# Reviewing nanobody variants against a PRD domain-containing protein

The target is a PRD domain-containing protein from Erysipelotrichaceae, possibly a single domain of it. The site combines helix surfaces with neighboring loops.

Target sequence: MLKERMDILQQASVISQEVSDYVKQVIDLLEPSFSEKESGMEMFTTHLAMATQRIINQDEVEQLDEAIWNDVLKSPCYDLAEQTFITIEEMAPCKFPEGEKRFLMMHLCNLHQ

Starting nanobody: QVQLQQSGGGLVQAGGSLRLSCAASGRNFRLIMMGWFRQAPGKEREFVGGINFGGGIITYADSVRGRFTISRDDAKATVYLQMNSLKPEDTAVYYCATLIRYWSGGVTNNIFIWGQGTQVTVSS

Backbone model:
Amino acid sequence: MLKERMDILQQASVISQEVSDYVKQVIDLLEPSFSEKESGMEMFTTHLAMATQRIINQDEVEQLDEAIWNDVLKSPCYDLAEQTFITIEEMAPCKFPEGEKRFLMMHLCNLHQ
Amino acid sequence: QVQLQQSGGGLVQAGGSLRLSCAASGRNFRLIMMGWFRQAPGKEREFVGGINFGGGIITYADSVRGRFTISRDDAKATVYLQMNSLKPEDTAVYYCATLIRYWSGGVTNNIFIWGQGTQVTVSS
């Protein structure tokens, strides 16, 4: 299901093969820990694919509302989510700007809760 | 939220034509991709063709290239699949699926939405 969605995006030329392959590796890494969180994993992995492709294309970076980001910073899951983010970014074909990191961190906190 | 409404389909003789449509409705969204998929009995779902709205790129599966055409009506947020020179092996349930970008309250999400499916039957 998650990997099938990456195939769909690649077939329709929304993401490159490089991005599809990257996100599939992240799916393999995270799925054992989040097998009970199908909806959250769908949202996170789809967002990761789109964010990675935006960065490669040098497209605009979305801005997360500051009030929402402040809530993320206060999450009891923040440190664990940040460890996951660091691992994911090390695998990535690009570095994530702060704006993209903030959105990914929001989704990762939701996964770890 | 955002809903998809499929229309079209039905029974047609081999060599005939049908036009399917898939309309998205709702607020605060942008279409990123809309694609057509089909599933014949006992087979896996397969990609038929799709459109990437970001660059206007249209992609077709080899099995339908030259026979099927994708078009769009942006005012109606609708994508059409014109199916010509239909063959019995085109018989399947046809689904549209879309990736949308939805925003509300300073948050943006990317959401996959599937249509309900429509039967296409091509008799020999």

Numbering is sequential along each chain, not an antibody scheme. All structures and binding outcomes here are model predictions rather than measurements. Each variant is built on and compared with the baseline, the best design so far.

## 1. G106S/F112Y

In the binder's CDR3, G106 grazes the target around Q63 and D65, while F112 packs against target R5, I8, L9 and T46. The prediction for G106S/F112Y is a far worse binder.

No reliable pose emerges. Serine may crowd the loop, or tyrosine's hydroxyl may suit the largely nonpolar patch poorly.

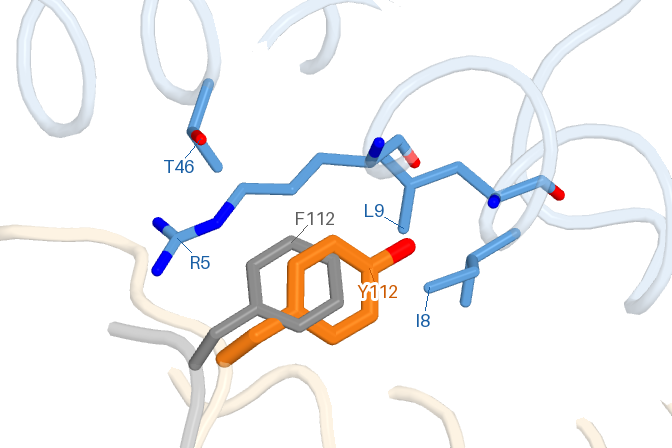
F112Y overlaid on the starting pose near target R5, I8, L9 and T46, with the old side chain gray, the new one orange and target residues blue. Each close-up shows one of several predicted models, with close polar atoms joined by dashes; the text goes by what most predictions agree on, which may be fewer bonds.

## 2. G55N/W103Y

Neither G55 in CDR2 nor W103 in CDR3 touches the target consistently. If G55N/W103Y is introduced, binding is expected to improve.

N55 now brushes target S13, and Y103 brushes target E62. Such light contacts do not explain the gain. Both edits enter the baseline.

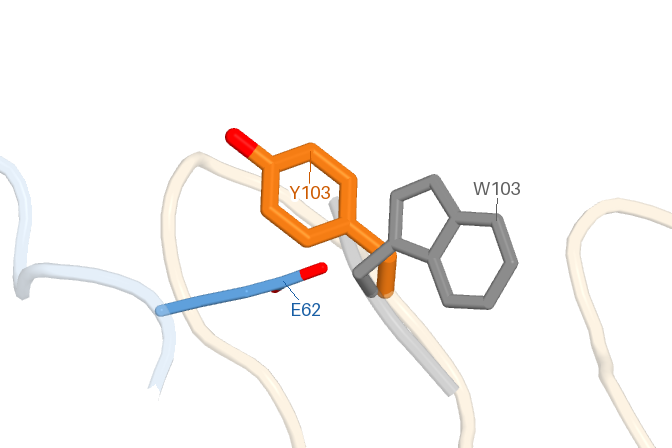
W103Y beside target E62.

## 3. T108L

T108 in CDR3 hydrogen-bonds to target E62. T108L likely makes the nanobody a tighter binder than the baseline.

Leucine gives up that bond and packs against target H47 and F103, suggesting that nonpolar contact is worth more here. Hydrogen bonds also appear from binder Y103 to the target's Q63 backbone, from binder N110 to target H47, and between the backbones of binder G106 and target D65. Although the binder loses packing on target I68 and M43, T108L is carried forward.

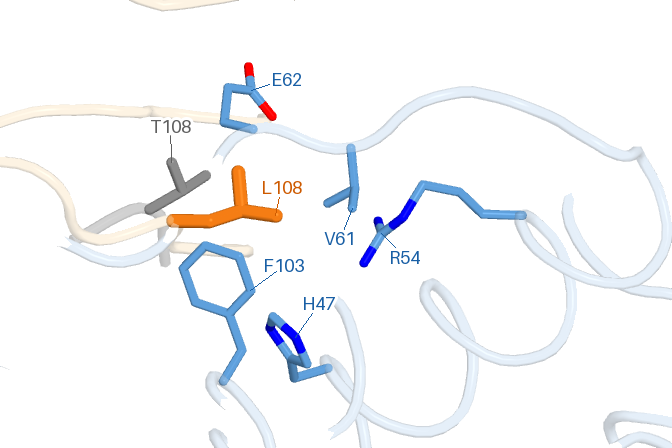
T108L among target H47, R54, E62 and F103.

## 4. R101K/G105M

In CDR3, R101 forms a salt bridge with target E62 but sits near the like-charged target R54. Binder G105 skims target D65 and I68. With R101K/G105M, the modelled complex seems more loosely bound.

Lysine keeps the bridge without the close approach to R54, and methionine adds no packing. The contacts leave the loss unexplained, though replacing glycine may restrict the loop.

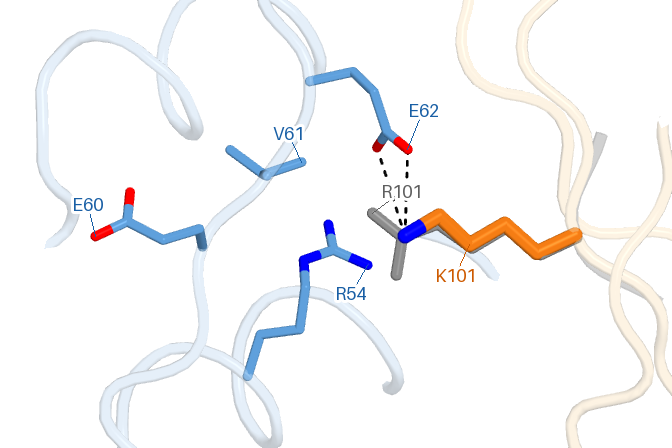
R101K near target R54 and E62.

## 5. Y103R/F112M

Binder Y103 rests on target E62 and hydrogen-bonds to the Q63 backbone, while binder F112 covers target R5, I8 and L9. Y103R/F112M yields a looser binder in the prediction.

R103 gains a salt bridge to E62 as binder R101 loses its own, and the hydrogen bonds to target Q63, D65 and H47 disappear. M112 retains only R5, so reduced hydrophobic coverage may also contribute.

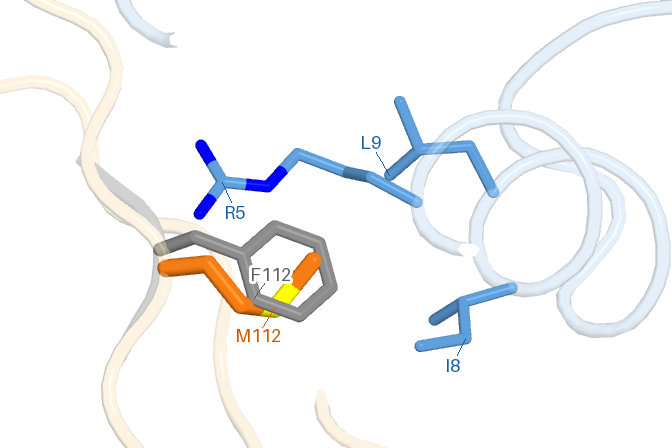
F112M beside target R5, I8 and L9.

## 6. R101H/V107F

Binder R101 pairs with target E62 near R54, and V107 in CDR3 leans on target M106. R101H/V107F gives what is predicted to be a worse binder.

Histidine scarcely reaches E62, while phenylalanine adds contact with target I68. That extra packing may not repay the lost salt bridge, or the ring may fit awkwardly.

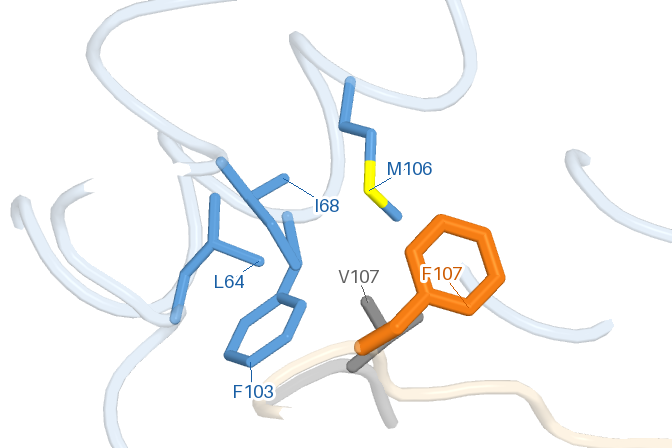
V107F among target L64, I68, F103 and M106.

## 7. L99D/V107M

L99 in CDR3 sits against target L9 and M50, and binder V107 against target M106. If L99D/V107M is introduced, the computed verdict is severe impairment.

The model cannot place this variant confidently. Burying a charged aspartate against nonpolar side chains is the likelier cause, though V107M is not tested alone.

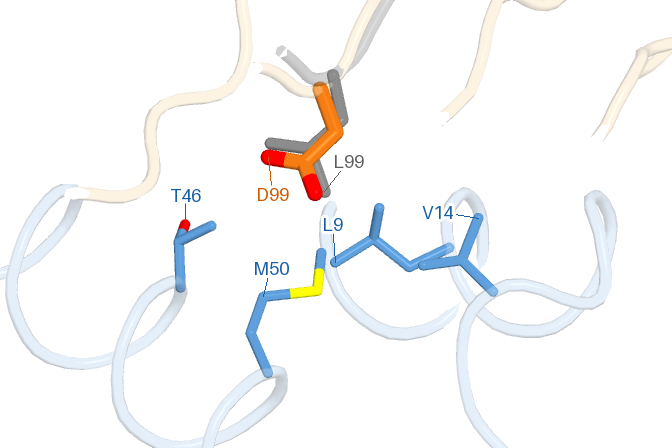
L99D with target L9, V14, T46 and M50.

## 8. M33Y/G106R

M33 in CDR1 contacts target V14, and binder G106 makes a backbone hydrogen bond with target D65. M33Y/G106R likely makes the binder far looser than the baseline.

No dependable pose is found, and either larger side chain could crowd the interface. This result and variant 1 both fit a need for glycine at binder position 106, but neither isolates it.

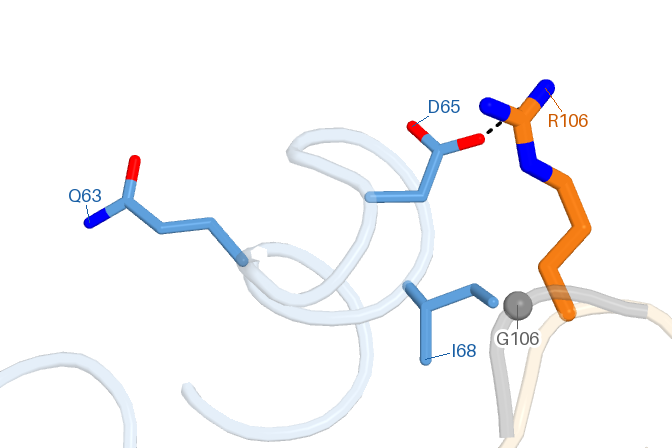
G106R near target Q63, D65 and I68.

## 9. Y103K/L108W

Binder Y103 engages target E62 and the Q63 backbone, while binder L108 lies against target H47 and F103. With Y103K/L108W, the predicted complex seems less tightly bound.

K103 has no stable contact, and W108 lies on E62 instead of leucine's partners. The binder picks up packing elsewhere but loses its hydrogen bonds to target D65 and H47. Tryptophan may be too bulky for the space leucine fills.

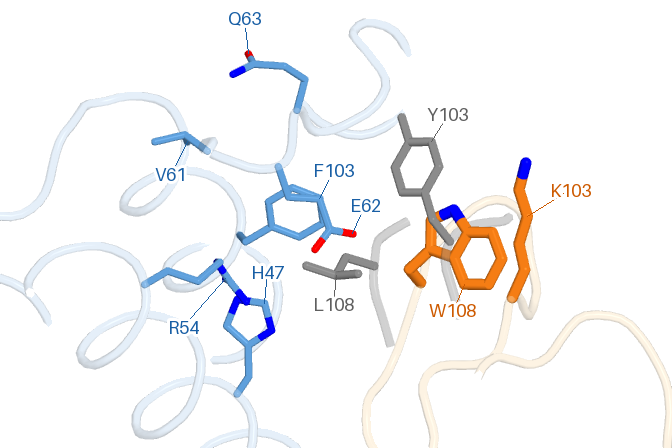
L108W and Y103K with target H47, E62, Q63 and F103.

## 10. R101M/N110Y

Binder R101 bridges to target E62 beside R54. N110 in CDR3 hydrogen-bonds to target H47 and touches M50. Applied to the baseline, R101M/N110Y is predicted to yield a tighter binder.

Y110 spreads over target T46, H47 and M50 and hydrogen-bonds to R54. M101 makes no lasting contact, so the salt bridge and the nearby like charge both go. Binder I32 and L99 also gain packing on target M50 and T46, respectively. Broader packing and relief of repulsion could each help, and both edits join the baseline.

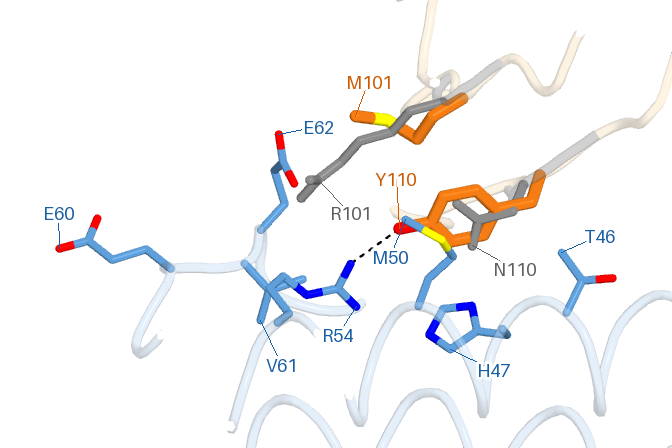
N110Y and R101M with target T46, H47, M50, R54 and E62.

## 11. V107I

Binder V107 touches target M106. For V107I, the prediction is essentially no change in binding.

Isoleucine keeps that contact and reaches target I68, but the added contact apparently contributes little. Valine stays.

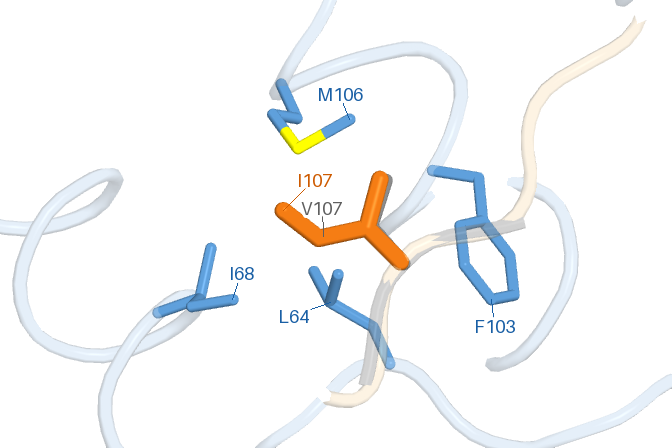
V107I beside target I68 and M106.

## 12. I32Y

I32 in CDR1 packs against target M50. If I32Y is introduced, binding is expected to be greatly impaired.

Tyrosine still meets M50, but binder N52 loses its packing on target V14, and binder L99 its packing on target T46. The larger ring may push neighboring parts of the interface apart.

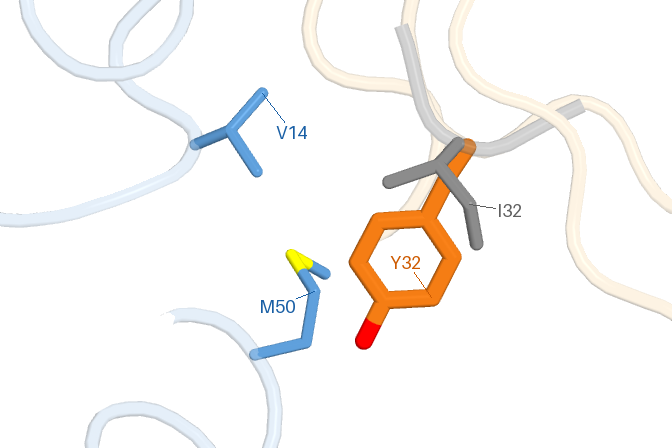
I32Y near target V14 and M50.

## 13. Y103W/Y110N

Binder Y103 contacts target E62 and Q63, while binder Y110 spans target T46, H47 and M50 and bonds to R54. Y103W/Y110N, which restores the starting residues, likely makes a much looser binder.

W103 packs on target E62 and F103 but lacks the Q63 hydrogen bond. N110 only hydrogen-bonds to H47, and binder I32 loses M50. Reduced coverage of this helix is a plausible cause, though W103 may share the responsibility.

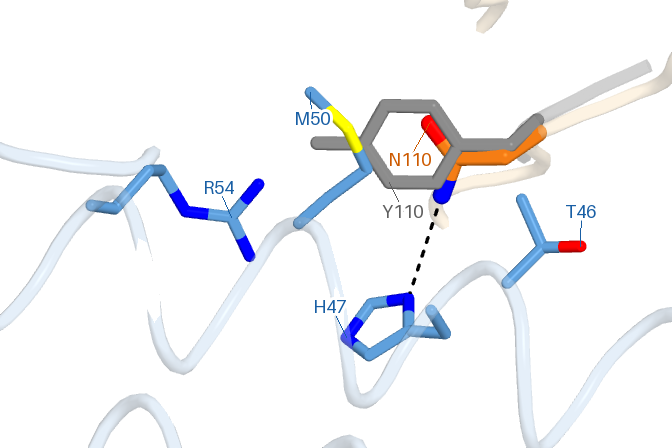
Y110N with target T46, H47, M50 and R54.

## 14. L108E

Binder L108 packs against target H47 and F103. With L108E, the computed complex seems more loosely bound.

Glutamate forms a salt bridge with target R54 but abandons leucine's packing. Binder I32 and L99 lose target M50, and the backbone bond to target D65 goes. As with threonine, a polar interaction appears to be a poor substitute for nonpolar fit.

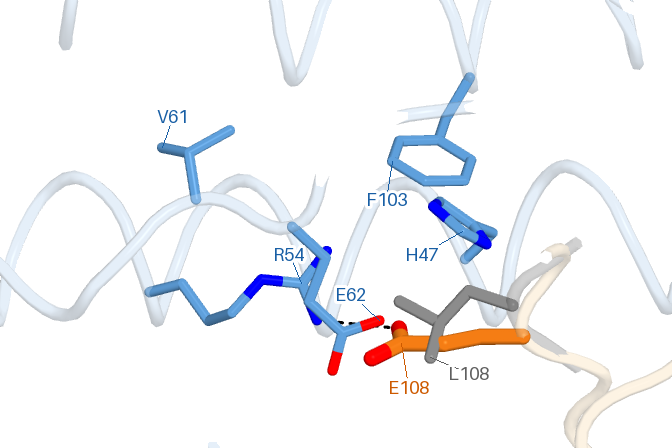
L108E among target H47, R54, E62 and F103.

## 15. Y103K

Binder Y103 lies on target E62 and Q63, hydrogen-bonding to the latter's backbone. Y103K yields a binder predicted to be roughly equivalent to the baseline.

Lysine packs on E62 and forms a salt bridge with it, perhaps offsetting the lost hydrogen bonds to target Q63 and D65. This tolerance points toward L108W as the problem in variant 9, although the baseline has since changed. Tyrosine stays.

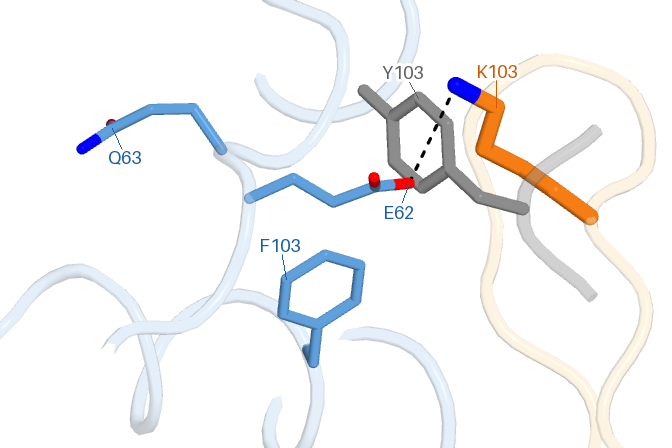
Y103K near target E62, Q63 and F103.

## 16. G105L/Y110I

Binder G105 lightly touches target D65 and I68, while binder Y110 covers target T46, H47 and M50 and bonds to R54. G105L/Y110I is modelled as a far worse binder.

Leucine adds no contact. Isoleucine keeps tyrosine's packing partners but cannot hydrogen-bond to R54. Binder R45 also loses its salt bridge to target E4, and binder L99 its contact with target T46. The missing hydroxyl, a constrained loop or both may be responsible.

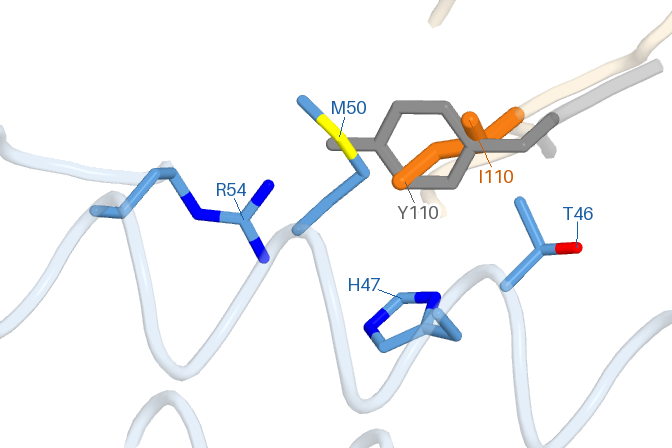
Y110I with target T46, H47, M50 and R54.

## What the target favors

The best design is variant 10, carrying G55N/R101M/W103Y/T108L/N110Y. It has a confidently modelled interface and is predicted to bind far better than the starting nanobody.

Final sequence: QVQLQQSGGGLVQAGGSLRLSCAASGRNFRLIMMGWFRQAPGKEREFVGGINFGNGIITYADSVRGRFTISRDDAKATVYLQMNSLKPEDTAVYYCATLIMYYSGGVLNYIFIWGQGTQVTVSS

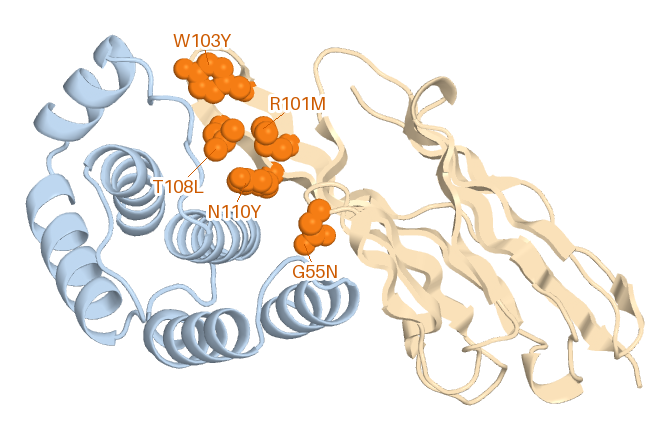
The final complex, with the target pale blue, the binder pale orange and side chains that differ from the start as orange spheres.

The predictions favor well-fitted hydrophobic packing. Binder L108 against target H47 and F103 has the clearest support. Binder I32 and L99 meet target M50, while F112 and framework F37 and W114 cover target I8. At binder position 110, tyrosine appears to suit the site by combining helix packing with a hydrogen bond to target R54.

Binder N52 and T59 hydrogen-bond to target S13, and R45 pairs with target E4, though none is tested by an edit. Binder position 103 accepts tyrosine or lysine beside target E62, and position 107 accepts valine or isoleucine.

The predictions argue against tyrosine at binder position 32 and against trading L108's packing for a salt bridge. On evidence from paired edits only, they also discourage charge at 99, extra bulk at 33 or 108, and replacing F112, G105 or G106.